# Designing a nanobody against a bacterial ACT domain-containing protein

Target sequence: MLLTSSYNMYFYVFFKNNTTGMFSRILNQIERFGFKVKSIEDISAFADKDYVEIYIHVVEDIGIAKKVENKIKKIIDVIDCQFILKIK

Starting nanobody, numbered sequentially rather than by an antibody scheme: QVQLVESGGGLVQAGGTLKLSCAASGSSFDFERKAWYRQAPGKQRELVASIRDNGSIFYADSVKGRFTISKDNAENTLYLRMNSLKPEDTAVYYCKAVEFDDGSVYLYWGQGTQVTVSS

Backbone model:
Amino acid sequence: MLLTSSYNMYFYVFFKNNTTGMFSRILNQIERFGFKVKSIEDISAFADKDYVEIYIHVVEDIGIAKKVENKIKKIIDVIDCQFILKIK
Amino acid sequence: QVQLVESGGGLVQAGGTLKLSCAASGSSFDFERKAWYRQAPGKQRELVASIRDNGSIFYADSVKGRFTISKDNAENTLYLRMNSLKPEDTAVYYCKAVEFDDGSVYLYWGQGTQVTVSS
Repeated sequence: MLLTSSYNMYFYVFFKNNTTGMFSRILNQIERFGFKVKSIEDISAFADKDYVEIYIHVVEDIGIAKKVENKIKKIIDVIDCQFILKIK
Repeated sequence: QVQLVESGGGLVQAGGTLKLSCAASGSSFDFERKAWYRQAPGKQRELVASIRDNGSIFYADSVKGRFTISKDNAENTLYLRMNSLKPEDTAVYYCKAVEFDDGSVYLYWGQGTQVTVSS
């Protein structure tokens, strides 16, 4: 059952900052499978860029979230990724 | 208003052990993610360890095997146990928490606690 009107939906992504274009690669996976990106929050320490953690707020199409999560996890230097539902 | 207060820092000799605490006060403590960062003088703040609501834990390579992050939800407290301390671990240690509220992501930082490792 899809409860998108009752939930805020996020992808958490944690990665090593080794390669230019990591944000673009992650966002491409999310958007190509039908999610619409609403905002991105970078919660890393501002000056130290060895590790990046982001929350990507998405809307629409909750039904394939696990597939997208798994595809992002397979990107080189991605340490962790999780689809998150938070009650509004 | 959420406030994070670190404690447990101090001076210790190399090879020693310290346990840092971060107590949360204020409103609800439904934090998605909590973490320890550190900043040595003249250096950038760096991630040390993190723990997420789902139980996932991460350690930076420089501390792996020596430091242990843990939490006590009943006491609203985050811990960092630091074993086999080295002079390069000398830094101010900061607690950070991430909270979701009605579509917004909020970040909270503590004031820091000094850890100094001698010799």

All structures and binding effects here are computational predictions, and none has been measured.

## Step 1: D102→Q

The binder's D102, in CDR3, only grazes the target's N8. Does D102→Q make binding tighter or looser?

Prediction: Neither, really. Glutamine also just brushes N8, so the lost charge probably matters little this far out. The starting design stays.

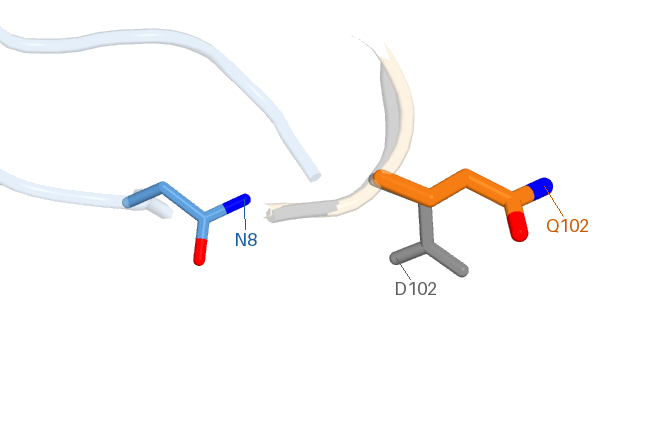
D102→Q near the target's N8, with the old side chain in gray, the new one in orange and target residues in blue. In every panel, a dashed line is a polar contact in that particular model; a bond that most other predictions lack is treated as absent in the text.

## Step 2: V105→P

The binder's V105, also in CDR3, rests against the target's E41 and Y55. Is V105→P a good idea or a bad one for binding?

Prediction: A good idea, as modelled affinity rises. Proline keeps E41 and trades Y55 for the target's Y10. Elsewhere, the binder's E32 loses its hydrogen bond to the target's Y55, while salt bridges form from E32 to the target's K86 and from the binder's K96 to the target's E53. Proline's rigid ring may help by settling the loop differently. This becomes the best design so far.

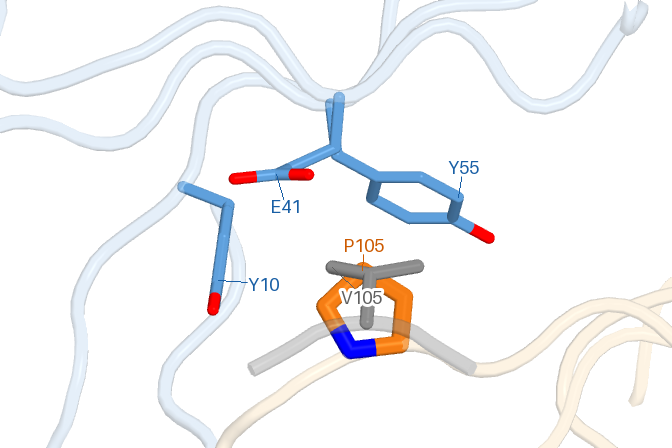
V105→P with the target's Y10, E41 and Y55.

## Step 3: F100→I

In CDR3, the binder's F100 lies against the target's Y10, Y55 and K86. Does F100→I affect binding?

Prediction: It seems to, and binding weakens sharply. No reliable pose emerges, so contacts cannot show why. In this version of the loop, isoleucine apparently cannot stand in for the ring, and F100 stays.

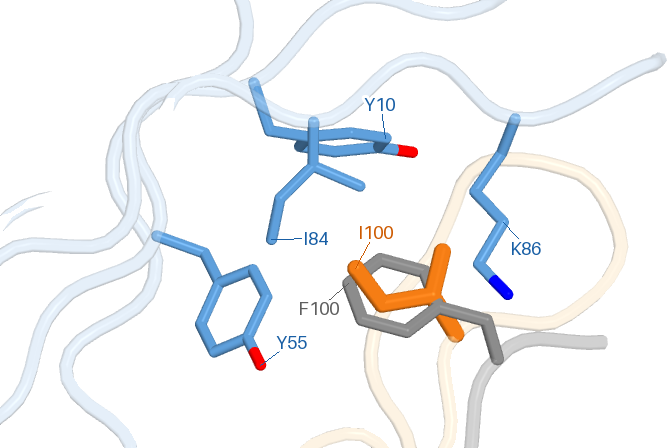
F100→I with the target's Y10, Y55, I84 and K86.

## Step 4: F100→N

The same phenylalanine, among the target's Y10, Y55 and K86, now becomes asparagine. Tighter or looser after F100→N?

Prediction: Much looser, with no dependable placement on the target. A small polar amide is probably a poor partner for tyrosine rings and a lysine's carbon chain. The substitution is dropped.

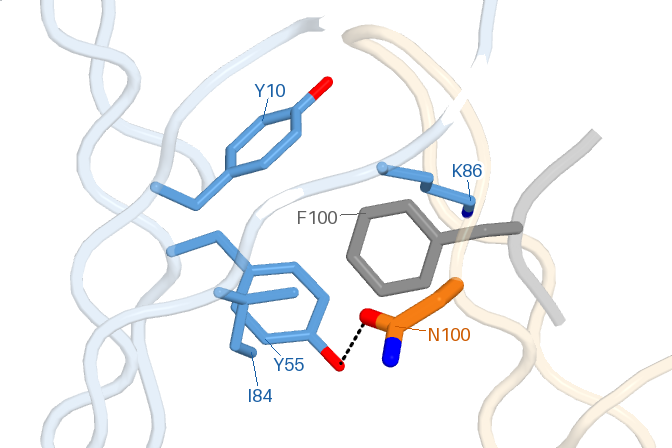
F100→N with the target's Y10, Y55, I84 and K86.

## Step 5: R33→Y, F58→Y and F100→Y

The binder's R33, in CDR1, hydrogen-bonds to the target's Y12 and forms a salt bridge with its E53. F58, in CDR2, meets the target's F14, Y51 and I79, while F100 meets Y10, Y55 and K86. Is tyrosine at all three a good idea?

Prediction: A bad idea, as binding drops steeply. The complex is too uncertain to read. Losing the salt bridge or adding hydroxyls to hydrophobic contacts could be responsible, but neither is isolated. All three are discarded.

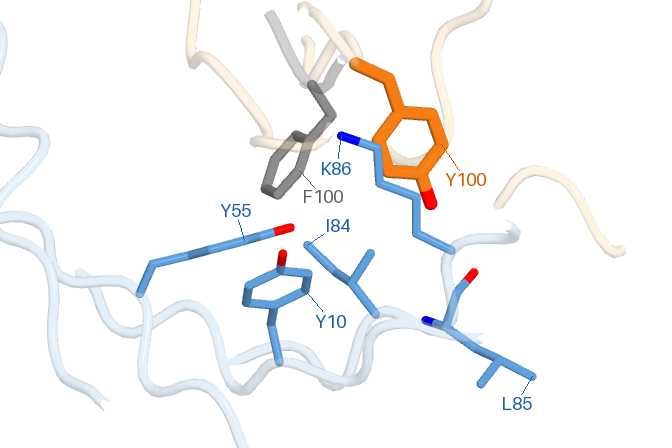
F100→Y, one of this step's substitutions, with the target's Y10, Y55, I84, L85 and K86.

## Step 6: R52→L, V98→I and D102→G

The binder's R52, in CDR2, leans on the target's Y12, pairs with D80 and hydrogen-bonds to Q82. In CDR3, V98 contacts the target's I43, and D102 skims its N8, I87 and K88. Do R52→L, V98→I and D102→G change binding?

Prediction: They appear to weaken it greatly. Without a trustworthy pose, the contacts point to no single cause. None is kept.

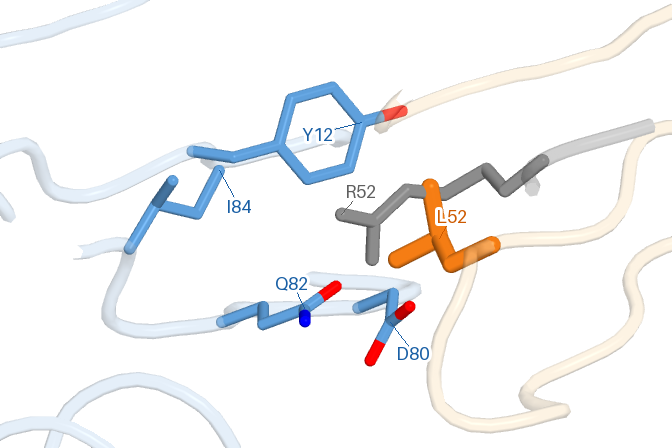
R52→L with the target's Y12, D80, Q82 and I84.

## Step 7: R52→L

Here only the binder's R52 changes, the arginine that engages the target's Y12, D80 and Q82. Is binding tighter or looser with R52→L alone?

Prediction: About the same. Leucine sits against the target's F14 and D80, and the binder's R33 gains a hydrogen bond to the target's Y55, perhaps offsetting the lost polar bonds. Step 6's loss therefore likely involves V98→I, D102→G or the combination. R52 stays.

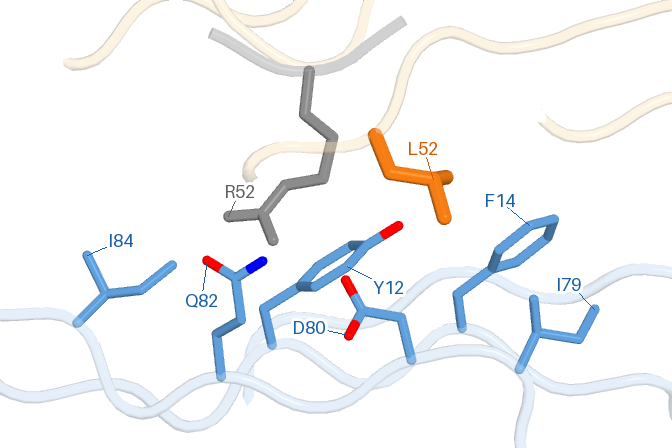
R52→L with the target's Y12, F14, I79, D80, Q82 and I84.

## Step 8: F58→Q

The binder's F58 nestles against the target's F14, Y51 and I79. Good idea or bad idea to try F58→Q?

Prediction: Bad, with a large fall in binding and no convincing pose. Glutamine's polar tip probably suits this hydrophobic patch poorly. F58 remains.

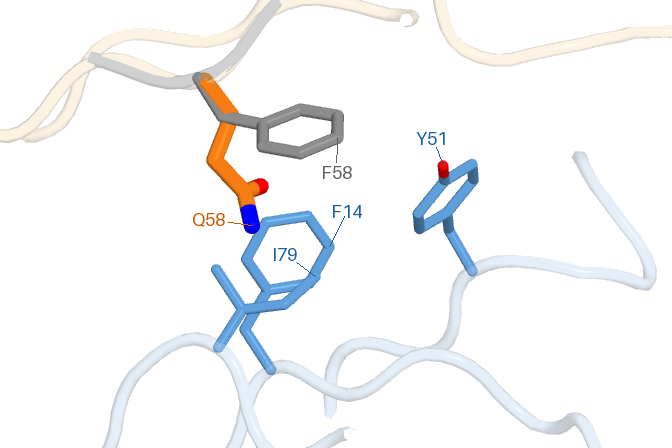
F58→Q, laid onto the earlier design's pose, with the target's F14, Y51 and I79.

## Step 9: F58→I

This time the binder's ring beside the target's F14, Y51 and I79 gives way to a branched hydrocarbon. Does F58→I make a difference?

Prediction: It seems to, as binding weakens. Isoleucine leaves the patch and touches the target's D80 instead. The binder's framework residue L47 also loses the target's D48 and Y51. Hydrophobicity alone appears insufficient here, and the ring's reach and flat shape may matter. F58 stays.

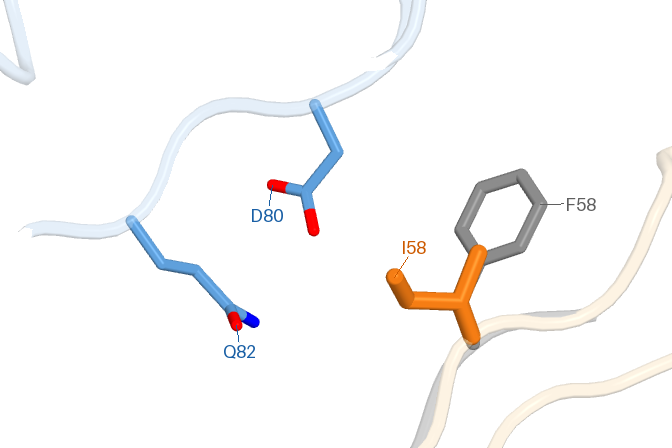
F58→I, with the old binder laid onto the new pose, near the target's D80 and Q82.

## Step 10: F100→I, P105→I and L107→Q

All three sit in the binder's CDR3. F100 touches the target's Y10, Y55 and K86, P105 its Y10 and E41, and L107 its I43. Tighter or looser after these substitutions?

Prediction: Tighter. I100 keeps the ring's partners, I105 adds Y55 to proline's, and Q107 still meets I43. The binder's framework shifts too, with Y37 and W109 reaching the target's A45 and Q44 reaching its A47.

No single substitution can take the credit. Since F100→I alone fares badly in step 3, its effect seems to depend on its neighbors, perhaps because replacing proline lets the loop adjust. This is now the best design so far.

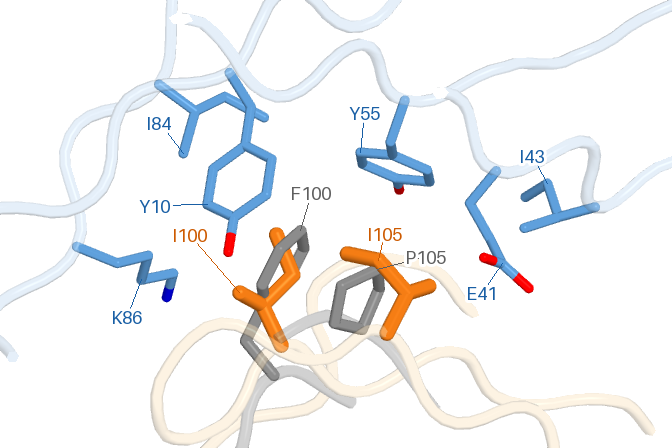
F100→I and P105→I with the target's Y10, E41, I43, Y55, I84 and K86.

## Step 11: R33→S, F58→L and G103→M

The binder's R33 now lies against the target's I43 and pairs with E53. F58 covers the target's F14, Y51 and I79, and G103 in CDR3 grazes N8, Y10 and H57. Are R33→S, F58→L and G103→M a good move?

Prediction: No, binding drops a long way. Serine only brushes the target's Y55, leucine keeps F14 and I79 but misses Y51, and methionine rests on H57. The salt bridges from the binder's positions 33 and 52 both vanish, which may contribute, though the causes cannot be separated. The set is dropped.

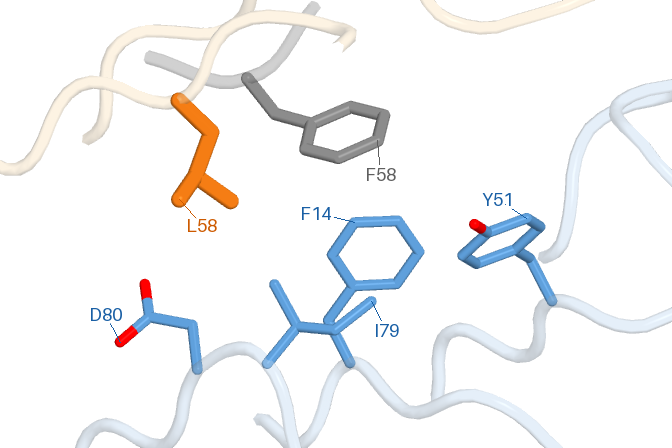
F58→L with the target's F14, Y51, I79 and D80.

## Step 12: S56→T, D102→L and I105→T

The binder's S56, in CDR2, barely reaches the target's D80, and D102 skims its N8 and K88. I105 presses against the target's Y10, E41 and Y55. Do S56→T, D102→L and I105→T affect binding?

Prediction: Apparently so, and it gets weaker. T56 and L102 remain marginal, while T105 holds only E41. Lost packing against the tyrosines is a plausible cause, though not an isolated one. The best design so far stands.

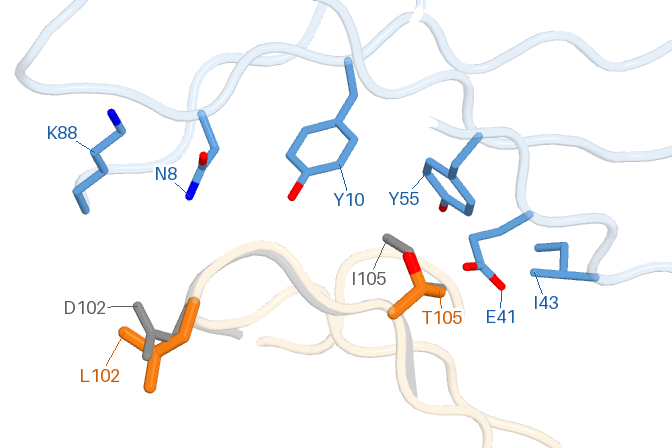
I105→T and D102→L with the target's N8, Y10, E41, I43, Y55 and K88.

## Step 13: S104→R

The binder's S104, in CDR3, makes only glancing contact with the target's Y10. Does S104→R tighten or loosen binding?

Prediction: Neither, really. Arginine hardly touches Y10 either, and its charge seems to find no partner. S104 stays.

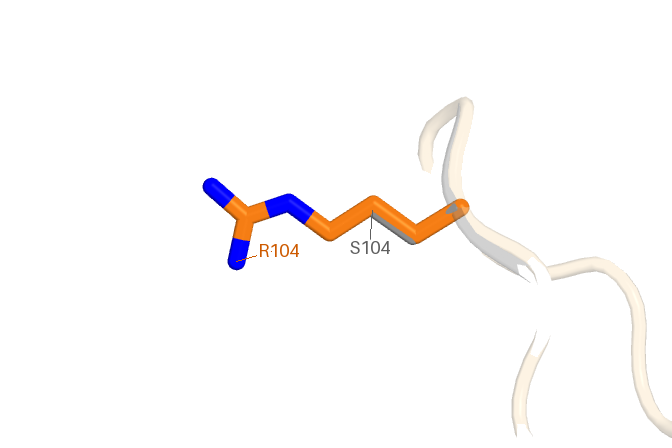
S104→R, with no target residue close enough to be drawn.

## Step 14: I100→R

The binder's I100 sits among the target's Y10, Y55 and K86. Is I100→R a good or a bad idea?

Prediction: A bad one, as binding falls sharply and no credible pose is found. A long, positive side chain may fit poorly here and repel K86. I100 is retained.

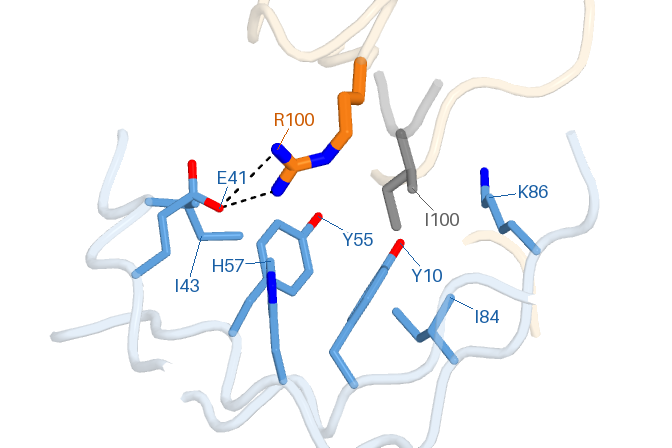
I100→R with the target's Y10, E41, I43, Y55, H57, I84 and K86.

## Step 15: V98→K

The binder's V98 now rests on the target's Y55. Does V98→K alter binding?

Prediction: It seems to, weakening it greatly. Lysine forms a salt bridge with the target's E53 but leaves Y55. Meanwhile the binder's R33 loses the target's I43, and K96 loses its hydrogen bond to I43's backbone. The new charge pair probably costs more in disturbed neighbors than it earns. V98 stays.

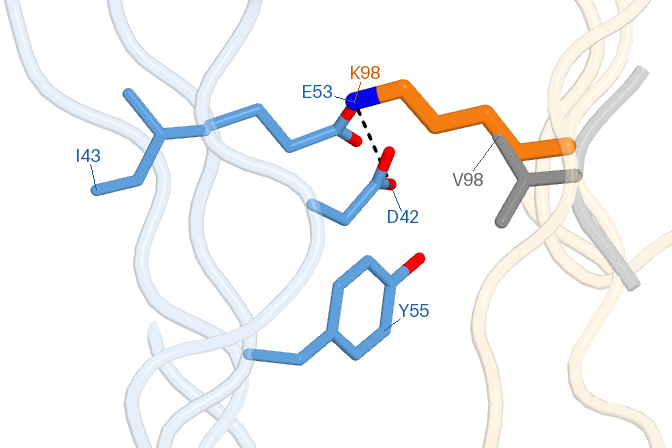
V98→K with the target's D42, I43, E53 and Y55.

## Step 16: D30→E, S56→N and F58→D

The binder's D30, in CDR1, forms a salt bridge with the target's K86. S56 grazes the target's D80, and F58 covers its F14, Y51 and I79. Tighter or looser with D30→E, S56→N and F58→D?

Prediction: Far looser. E30 makes no lasting contact, though N56 gains a hydrogen bond to D80. D58 keeps only F14 and brings a negative charge near D80. Repulsion and lost packing are likely contributors, but are not tested separately. None is carried forward.

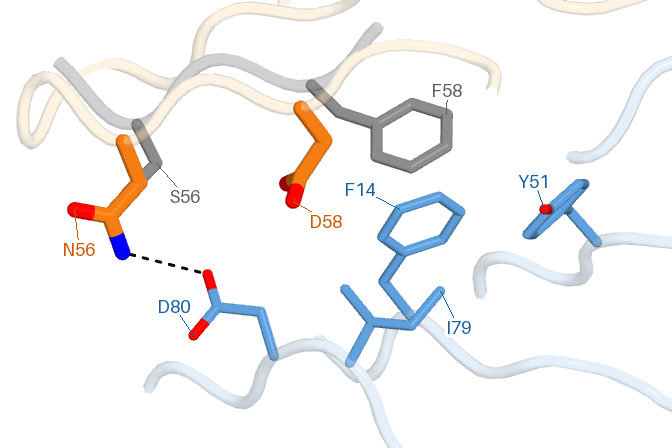
F58→D and S56→N with the target's F14, Y51, I79 and D80.

## Step 17: R33→Y, F58→Y and I105→G

The binder's R33 engages the target's I43 and E53, F58 its F14, Y51 and I79, and I105 its Y10, E41 and Y55. Are R33→Y, F58→Y and I105→G good for binding?

Prediction: No, binding drops heavily, leaving no reliable pose to inspect. The first two substitutions also appear in step 5, which makes them suspects, but glycine removes a packing side chain as well. The set is discarded.

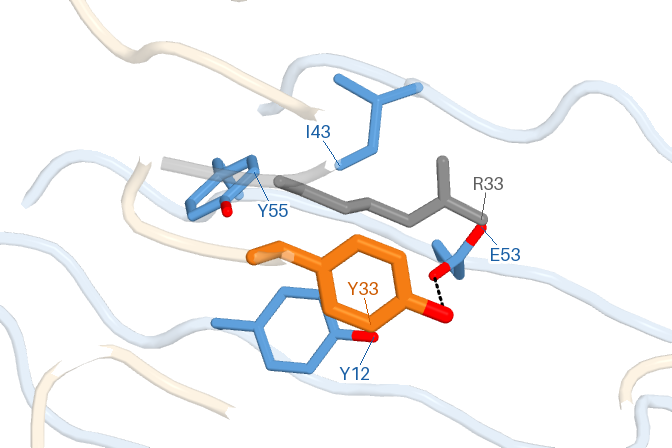
R33→Y with the target's Y12, I43, E53 and Y55.

## The best design overall

The design from step 10 comes out best: QVQLVESGGGLVQAGGTLKLSCAASGSSFDFERKAWYRQAPGKQRELVASIRDNGSIFYADSVKGRFTISKDNAENTLYLRMNSLKPEDTAVYYCKAVEIDDGSIYQYWGQGTQVTVSS

It differs from the start by F100→I, V105→I and L107→Q. It is predicted to bind far better, with moderate confidence in the modelled interface.

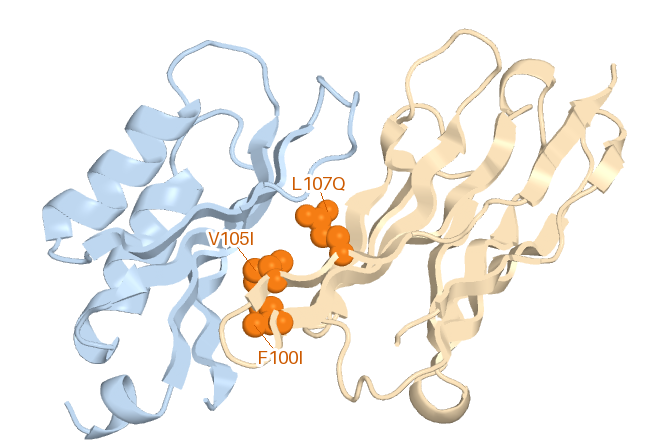
The final complex, with the target in pale blue, the binder in pale orange and the changed side chains as orange spheres.

## What this target wants from a binder

The predictions favor hydrophobic packing on two patches of the target's strands. Against the target's F14, Y51 and I79, they favor phenylalanine at binder position 58, where every design with a replacement fares worse. Around the target's Y10 and Y55, they favor nonpolar side chains at binder positions 98, 100 and 105. Isoleucine at 100 depends on context, succeeding only alongside I105 and Q107.

They also favor keeping the binder's R33 paired with the target's E53 and D30 with its K86, although neither is changed alone. Binder position 52 tolerates leucine, and the peripheral positions 102 and 104 seem indifferent to the single substitutions tried.

The predictions argue against polar or charged residues at binder positions 58 and 100, and against lysine at 98, where a new salt bridge comes at the expense of existing contacts.